Mutating a nanobody against a ubiquitin-like domain, one mutant at a time

A phenylalanine on a strand gives this binding site its most distinctive feature, a greasy aromatic surface with a second phenylalanine next to it in the chain. The target is a ubiquitin-like domain-containing protein from Triparma, and the chain shown may be one domain of it. The binder is a nanobody. Every structure and every outcome below is computed; none is a laboratory measurement.

Target sequence: MSAAVQPMSIRVKHSTKESSQTFFIPCLRSSSFLSIKQQISEALGQNAITSSPNQSPSNIQLLLKIETGTKELPDLGTISDHMIENDSVMYAAFRKEGGSWEEIGGD
Starting nanobody: QVQLVESGGGLVQAGGSLRLSCAASGIDNNIYYYAWYRQDPGKQRALVARIFRRGILQYDDSVKGRFTISRDNAKNTVHLQMNSLKPEDTAVYYCNAEDAEEFSPYWGQGTQVTVSS

The predicted pose of the binder on its target:
């Protein structure tokens, strides 16, 4: 079976001052980062007990930690393009009301 | 009527394991998610783990790697496998589900988990 169709999972960590949580998202090596943001958006956008705010994919930024800081993963990039392996960690930052992004890190 | 019934709670020594189960009845259709919440005295319920119908899993980081949420769609049950238990895991654990069509949350009665040192 080619690697492009082999099922895999990634971890997307989202931390705020009040909580730190990890989503395990099933995907393929051919999955785009836009498709991953769409899965997060759908998961968060449906009604929940806390009435979580609907998050458009354009309000989600996916990041990798690298030696020199963080690298934004572009929407049209794919898992395989960035050589991301099964069970790898990436981070989600949400756009704040003022238009800036959350800072990642800090439990 | 929709009912969620938890089982599997109890007293266990630190380092031990428990498996919580939640049987859902009266649900004929699409459940958007099942979740486990915990409640400490004097605090609001806090998410422990959630499993969405599309296979996304969500964990609070304090339990990630030790707890595993899973579901059996054929039996309408959800489980929380709790390994490497610590005294701070002591709480009442609640099963929670939300219907995808009416977006109404349902709650179980809660089951006590007590971890002795």
């Amino acid at each position: 079976m080619s690697a492009a169709v082999q099922p895999m999972s990634i971890r997307v960590k989202h931390s705020t001052k009040e909580s730190s949580q990890t989503f395990f998202i099933p995907c393929l090596r051919s999955s785009s980062f836009l498709s991953i943001k769409q899965q997060i958006s759908e998961a968060l956008g449906q009604n929940a007990i806390t009435s979580s705010p609907n998050q458009s994919p354009s309000n989600i930024q996916l990041l990798l930690k690298i030696e020199t800081g963080t690298k934004e993963l572009p929407d049209l990039g794919t898992i395989s393009d960035h050589m991301i392996e099964n069970d790898s960690v990436m981070y989600a930052a949400f756009r704040k009301e003022g238009g800036s992004w959350e800072e990642i890190g800090g439990d | 009527q929709v009912q969620l019934v938890e089982s599997g709670g109890g007293l266990v020594q630190a380092g031990g394991s428990l498996r919580l189960s939640c049987a859902a009845s009266g649900i004929d259709n699409n459940i958007y998610y099942y979740a486990w919440y915990r409640q400490d005295p004097g605090k609001q319920r806090a998410l422990v783990a959630r499993i969405f119908r599309r296979g996304i899993l969500q964990y609070d980081d304090s339990v990630k790697g030790r707890f595993t949420i899973s579901r059996d769609n054929a039996k309408n049950t959800v489980h929380l496998q709790m390994n490497s238990l610590k005294p701070e895991d002591t709480a009442v654990y609640y099963c929670n589900a939300e219907d995808a069509e009416e977006f109404s949350p349902y709650w179980g009665q809660g089951t006590q988990v007590t971890v002795s040192s």

Residues are numbered sequentially along each chain. The two phenylalanines are the target's Phe23 and Phe24. In the starting design, CDR2 of the nanobody runs along their strand: Leu57 and Tyr59 pair backbone to backbone with target Phe24 and Thr22, while Ile56 and Gln58 rest on Phe23. Just past CDR2, binder Asp61 forms a salt bridge with target Lys13. From CDR1, Tyr32 hydrogen-bonds to the backbone of target Glu42 and Ala43. This design is the first template, and each mutant is compared with the template of the moment.

Mutant 1 carries Tyr33→Arg in CDR1 and Gln58→Glu in CDR2. The old Tyr33 only grazes target Asn47, whereas Gln58 hydrogen-bonds to target Gln21 and lies against Phe23. The mutant is expected to be a much weaker binder, so the template stays. The model finds no dependable placement for it, leaving no new contacts to read. One possible reason is that Glu58 puts a negative charge beside an aromatic ring, though Arg33 changes at the same time.

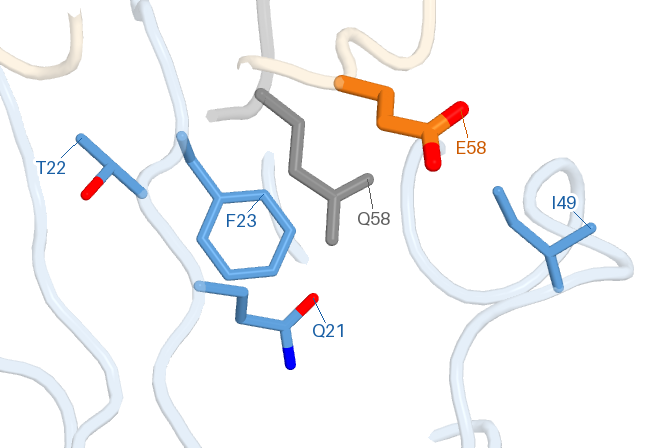
Close-up of Gln58→Glu, with the old side chain gray, the new one orange, and target residues Gln21, Thr22, Phe23 and Ile49 blue. The close-ups each come from a single predicted structure, whose polar contacts are dashed; the discussion ignores those that don't recur across predictions.

Mutant 2 combines Tyr33→Arg with two CDR2 mutations, Phe52→Tyr and Arg54→Gly. The old Phe52 lies against target Ala43, and Arg54 forms a salt bridge with target Glu42. Predicted affinity increases, and this mutant becomes the template. Arg33 and Tyr52 both now hydrogen-bond to the backbone of Ala43, and Tyr52 keeps its packing there. Gly54 gives up the salt bridge and merely grazes Pro26. The added polar groups probably more than repay that loss, but the three mutations are not separated.

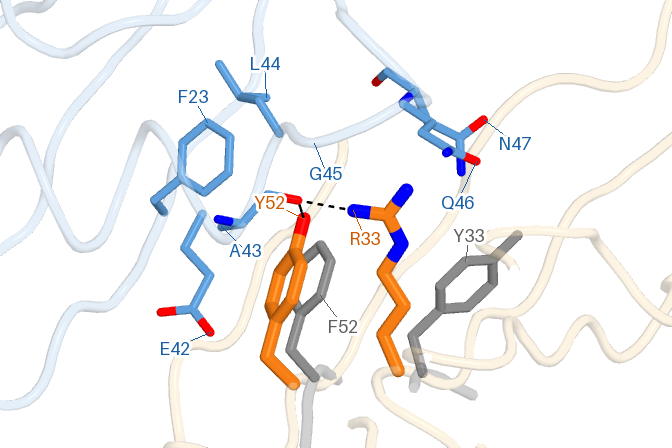
Close-up of Tyr33→Arg and Phe52→Tyr, with target residues Phe23, Glu42, Ala43, Leu44, Gly45, Gln46 and Asn47.

Mutant 3 has Tyr32→Gln and Arg33→Lys in CDR1, plus Ile56→Leu in CDR2. In the template, Tyr32 hydrogen-bonds to the backbone of target Glu42 and Ala43 and packs against Ala43; Arg33 also bonds to that backbone; Ile56 sits on Phe23, Ile25 and Gln39. By the model, this mutant is far less likely to bind, and the template is kept. Gln32 finds no lasting partner and Lys33 only brushes Ala43 and Gln46. Leu56 holds its old contacts and adds Ala43, so the visible damage is in CDR1, where an aromatic ring is lost.

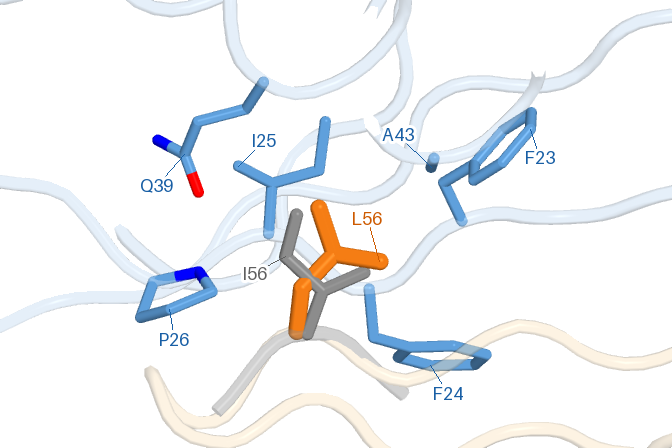
Close-up of Ile56→Leu, with target residues Phe23, Phe24, Ile25, Pro26, Gln39 and Ala43.

Mutant 4 brings together Tyr32→Val, Gln58→Glu and, in CDR3, Ser104→Arg. Tyr32 and Gln58 have the roles already described, and Ser104 has no steady contact with the target. The mutant is predicted to bind much worse, so the template does not change. Val32 touches nothing steadily, and neither does Arg104. Glu58 still rests on Phe23 but loses the hydrogen bond to Gln21, while the nanobody's Phe103 gains contact with Gly45. Valine has no polar group to replace what Tyr32 offered, a likely part of the loss.

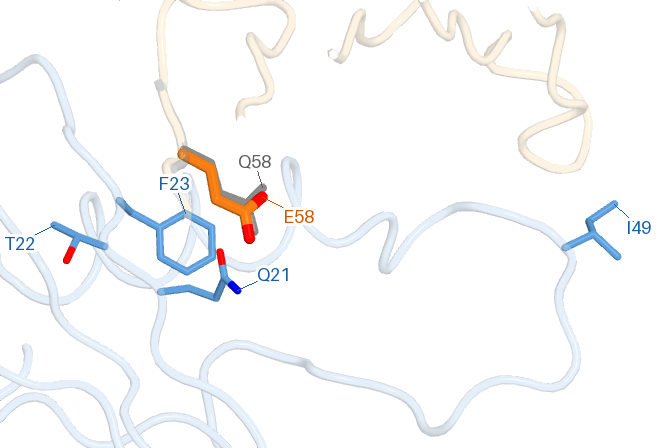
Close-up of Gln58→Glu, with target residues Gln21, Thr22, Phe23 and Ile49.

Mutant 5 contains Tyr52→Ser and Tyr59→Arg in CDR2 and Phe103→Ile in CDR3. The old Tyr52 bonds to and packs against Ala43, Tyr59 pairs with the Thr22 backbone and covers Phe24, and Phe103 leans on Gln46. The three together are predicted to weaken binding greatly, and the template survives. Ser52 has no steady contact and Ile103 only skims Asn47, yet Arg59 keeps both of its predecessor's contacts. The whole nanobody shifts: Ile56 leaves Phe23 for Ala43, and Gln58 loses its bond to Gln21. Losing bulk at 52 and 103 may contribute.

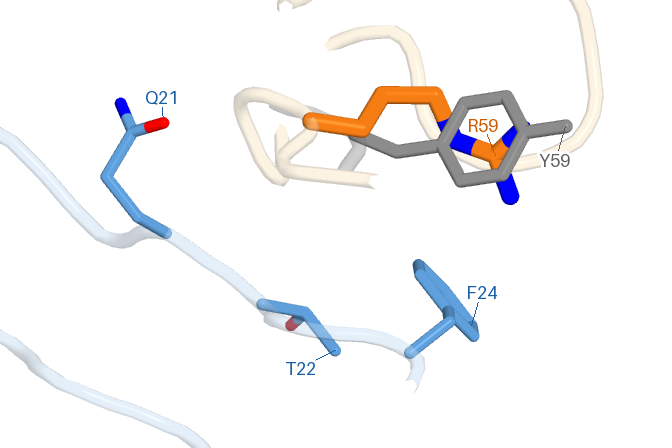
Close-up of Tyr59→Arg, with target residues Gln21, Thr22 and Phe24.

Mutant 6 pairs Arg53→Ile in CDR2 with Pro105→Glu in CDR3. Neither old residue has a steady contact with the target. This one is expected to be a stronger binder, and it replaces the template. Ile53 packs against target Gln46 and its backbone hydrogen-bonds to that residue, while Glu105 packs on Ile49. Nearby, Arg33 gains a hydrogen bond to Asn47, Arg50 packs on Asn47, and Tyr52 reaches Gln46; Phe103 lets go of Gln46. An uncharged side chain at 53 probably packs more easily than arginine, but the two mutations share the credit.

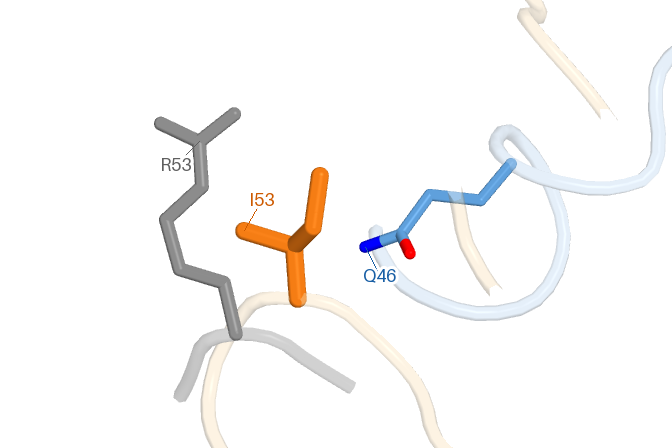
Close-up of Arg53→Ile, with target residue Gln46.

Mutant 7 joins Gln58→Glu to two CDR3 mutations, Phe103→Glu and Ser104→Arg. In the new template, Gln58 still bonds to Gln21 and covers Phe23, Phe103 packs on target Ala48, and Ser104 just grazes Ile49. Predicted affinity decreases sharply, and the template remains. With no reliable pose, the new contacts are unknown. Swapping a greasy ring for a charged side chain at 103 plausibly hurts, but it is one change of three.

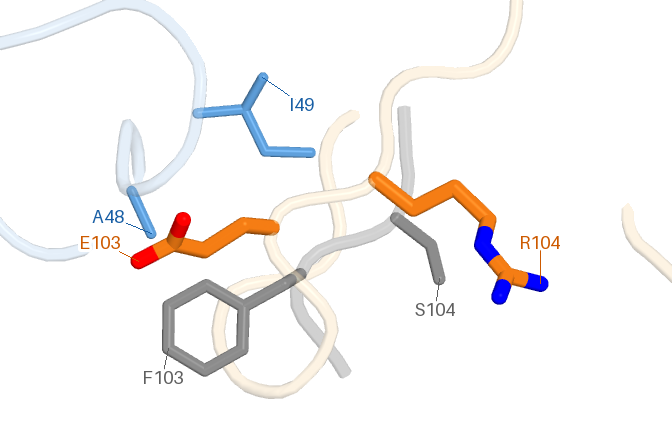
Close-up of Phe103→Glu and Ser104→Arg laid onto the template's pose, with target residues Ala48 and Ile49.

Mutant 8 has Gln58→Glu and, in CDR3, Ala100→Val. Besides Gln58's usual contacts, the old Ala100 packs against target Gln46. The model rates the pair far less likely to bind, so the template carries on. Again the complex cannot be placed with confidence. Valine is bulkier than alanine and could crowd Gln46, but Glu58 is present too, and nothing here separates them.

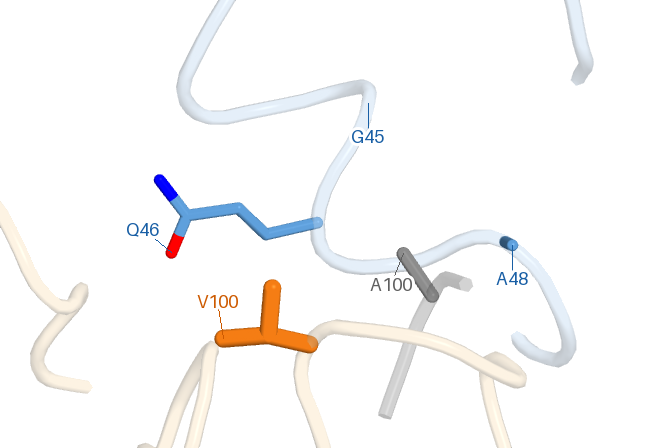
Close-up of Ala100→Val laid onto the template's pose, with target residues Gly45, Gln46 and Ala48.

Mutant 9 repeats that pair, Gln58→Glu and Ala100→Val, and adds Asp28→Arg in CDR1. Asp28 has no steady contact with the target. Binding is predicted to be much weaker than the template's, which is retained. No trustworthy pose emerges. Since the pair already falls far without Arg28, the charge reversal at 28 need not be to blame.

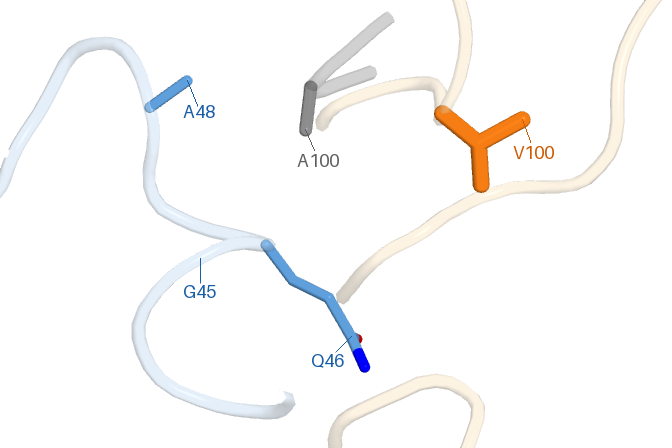
Close-up of Ala100→Val laid onto the template's pose, with target residues Gly45, Gln46 and Ala48.

Mutant 10 contains Tyr52→Asp and Gly54→Arg in CDR2 and Glu98→Asp in CDR3. Tyr52 now packs on Phe23, Ala43, Gln46 and Asn47 and hydrogen-bonds to Asn47. Gly54 grazes Pro26. Glu98 packs on Asn47 and Ile49, and hydrogen-bonds to Thr50 and to the backbone of Ala48 and Ile49. The mutant is expected to be a far weaker binder, and the template holds. Its pose is unresolved. Aspartate keeps glutamate's charge but is shorter, and at 52 it removes an aromatic ring; either could matter.

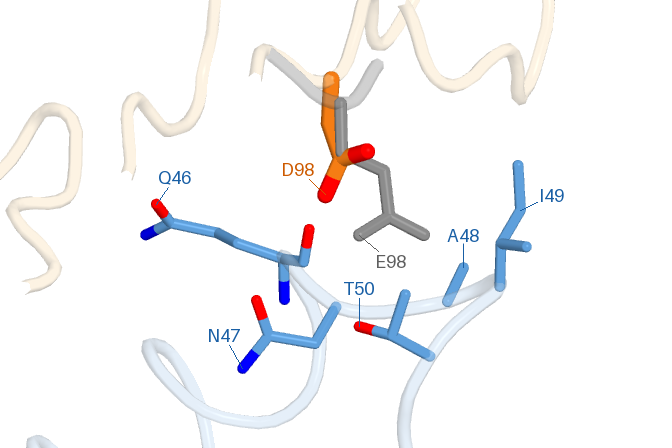
Close-up of Glu98→Asp laid onto the template's pose, with target residues Gln46, Asn47, Ala48, Ile49 and Thr50.

Mutant 11 carries Tyr52→Phe in CDR2 and Phe103→Leu in CDR3. The old pair covers the ground just described for Tyr52, plus Ala48 under Phe103. Together the changes are predicted to weaken binding by a large margin, leaving the template in place. Phe52 still packs on Phe23 and Ala43 but loses Gln46 and Asn47, and Leu103 moves to Asn47. Contacts from Arg50, Ile53 and Glu98 also thin out. Phenylalanine lacks tyrosine's hydroxyl, which fits the lost hydrogen bond to Asn47.

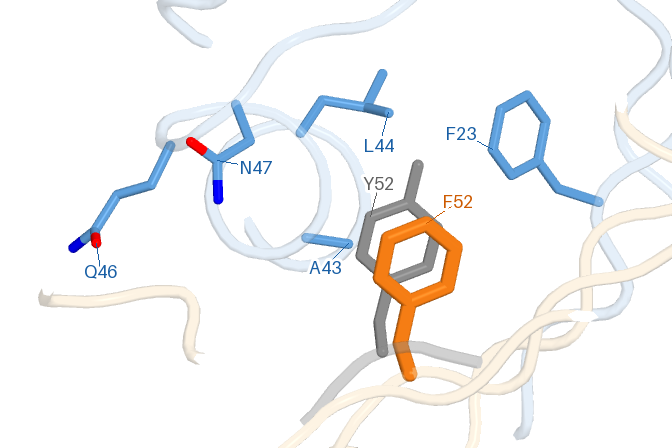
Close-up of Tyr52→Phe, with target residues Phe23, Ala43, Leu44, Gln46 and Asn47.

Mutant 12 consists of Gln58→Glu and Ser104→Arg. The old Gln58 bonds to Gln21 and covers Phe23, and Ser104 grazes Ile49. It is predicted to bind much worse, and the template stands. The pose is too uncertain to interpret. These two mutations were also in mutant 7, so that mutant's fall does not require Glu103. Both add charge, but which one does the harm is not shown.

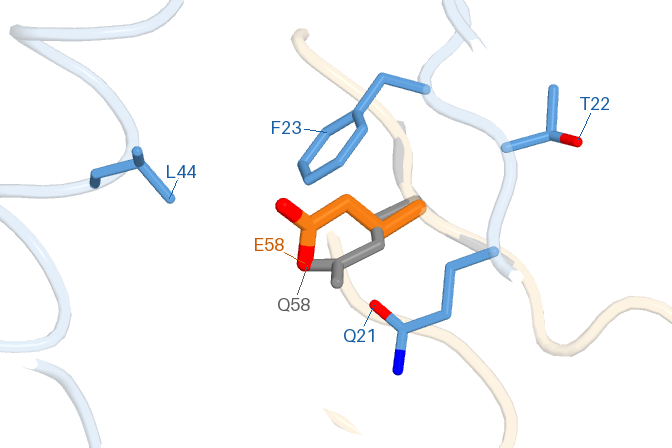
Close-up of Gln58→Glu laid onto the template's pose, with target residues Gln21, Thr22, Phe23 and Leu44.

Mutant 13 tries Tyr52→Trp and Gly54→Ala in CDR2 with Phe103→Val in CDR3. Tyr52 has its broad contacts, Gly54 grazes Pro26, and Phe103 packs on Ala48. By the model, it is much less likely to bind than the template, which continues. Trp52 bonds to the Ala43 backbone and packs there, but no longer reaches Phe23, Gln46 or Asn47. Ala54 behaves like Gly54, and Val103 loses steady contact. Arg33 and Arg50 also lose Asn47. Valine's smaller size may explain the gap at 103.

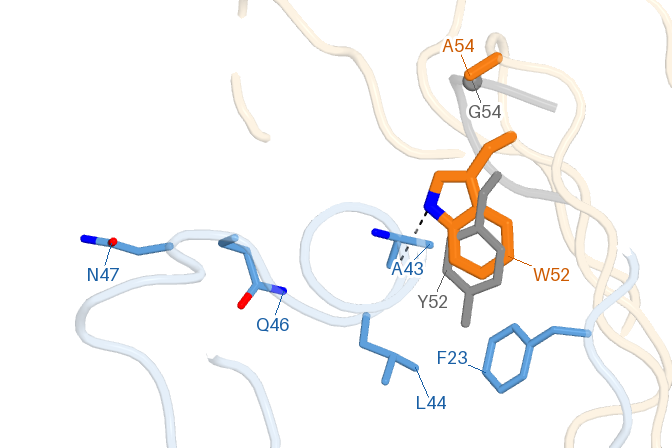
Close-up of Tyr52→Trp and Gly54→Ala, with target residues Phe23, Ala43, Leu44, Gln46 and Asn47.

Mutant 14 combines Gly55→Pro and Tyr59→Glu in CDR2 with Glu105→Arg in CDR3. Gly55 lightly touches Phe24 and Pro26, Tyr59 pairs with Thr22 and covers Phe24, and Glu105 packs on Ile49. Predicted affinity drops steeply, and the template is unchanged. No dependable pose shows where the new residues go. Glu59 replaces an aromatic ring with a charge near Phe24, a plausible but unisolated cause.

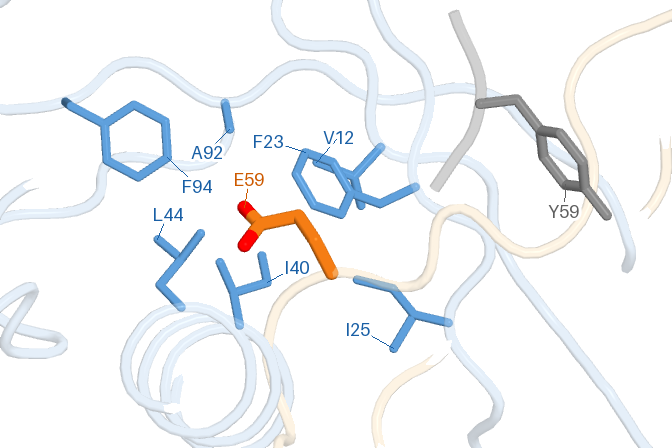
Close-up of Tyr59→Glu laid onto the template's pose, with target residues Val12, Phe23, Ile25, Ile40, Leu44, Ala92 and Phe94.

Mutant 15 puts Gln58→Glu alongside Glu98→Ile in CDR3. Gln58 serves Gln21 and Phe23, and Glu98 serves Asn47, Ala48, Ile49 and Thr50. The model expects a far weaker binder, and the template is kept. The placement is again unreliable. Isoleucine's side chain cannot form the hydrogen bonds that Glu98 makes, which probably counts against it, alongside whatever Glu58 costs.

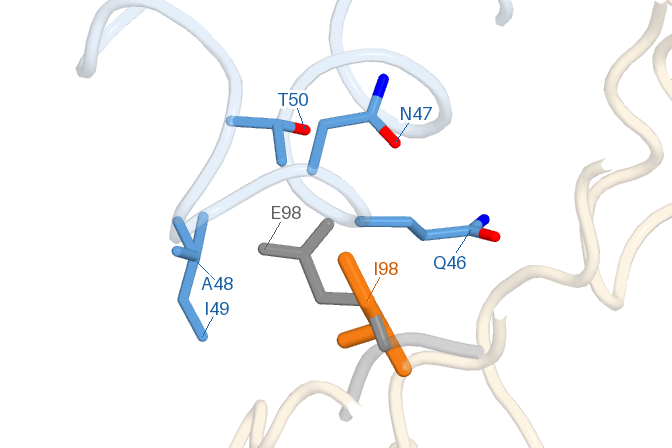
Close-up of Glu98→Ile laid onto the template's pose, with target residues Gln46, Asn47, Ala48, Ile49 and Thr50.

Mutant 16 changes three CDR2 residues in a stretch of four: Ile56→Gln, Leu57→Ile and Tyr59→Phe. Ile56 packs on Phe23, Ile25 and Gln39, Leu57 pairs with the Phe24 backbone, and Tyr59 pairs with Thr22 and covers Phe24. The combination is predicted to weaken binding severely, so the template is not replaced. No firm pose is available. Gln56 sets a polar side chain against a greasy patch, a likely handicap, though the others may add to it.

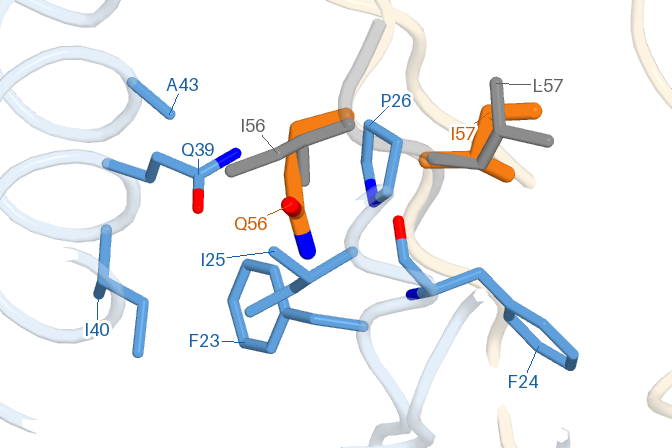
Close-up of Ile56→Gln and Leu57→Ile laid onto the template's pose, with target residues Phe23, Phe24, Ile25, Pro26, Gln39, Ile40 and Ala43.

The best design overall is therefore mutant 6, predicted to bind far better than the starting nanobody. It differs from the start by Tyr33→Arg, Phe52→Tyr, Arg53→Ile, Arg54→Gly and Pro105→Glu.

Final nanobody: QVQLVESGGGLVQAGGSLRLSCAASGIDNNIYRYAWYRQDPGKQRALVARIYIGGILQYDDSVKGRFTISRDNAKNTVHLQMNSLKPEDTAVYYCNAEDAEEFSEYWGQGTQVTVSS

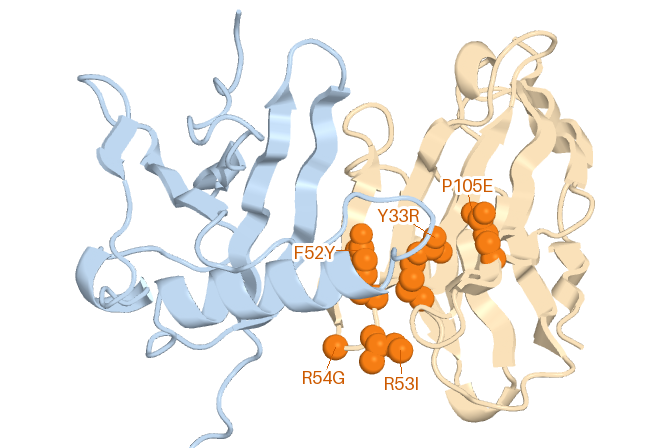
The whole final complex, target pale blue and nanobody pale orange, with the side chains that differ from the start as orange spheres.

What does this target want from a binder? The predictions favor a CDR2 that pairs with the backbone of target Thr22 and Phe24 while setting greasy or aromatic side chains over the phenylalanine strand. At binder position 56, isoleucine suits Phe23 and Ile25; leucine keeps those contacts, while glutamine appears only in a mutant that fails. At 59, tyrosine is the safe choice: arginine, glutamate and phenylalanine all appear in weaker mutants, though never alone. At 58, a neutral glutamine is favored. Glutamate there fails with every set of partners tried, which makes it a strong suspect, if not a proven one.

Around target Ala43 to Asn47, the predictions favor tyrosine at 52, which offers both a ring and a hydroxyl, with arginine at 33 and isoleucine at 53 beside it. Serine, aspartate, phenylalanine and tryptophan at 52 all accompany losses against a tyrosine template. Tyr32 looked useful in the earlier template, but it is not among the final design's main contacts, so its value there is unclear.

Along target Asn47 to Thr50, glutamate at 98 supplies hydrogen bonds that a shorter or greasy side chain may not, and phenylalanine at 103 seems better than isoleucine, leucine, valine or glutamate. Small residues at 100 and 104 are the cautious choice, since their bulkier replacements were tested only beside Glu58. Finally, target Arg11 and Lys13 welcome a negative charge such as Asp61; the nanobody's Lys64 sits near both with a like charge, a weakness no mutant here tests.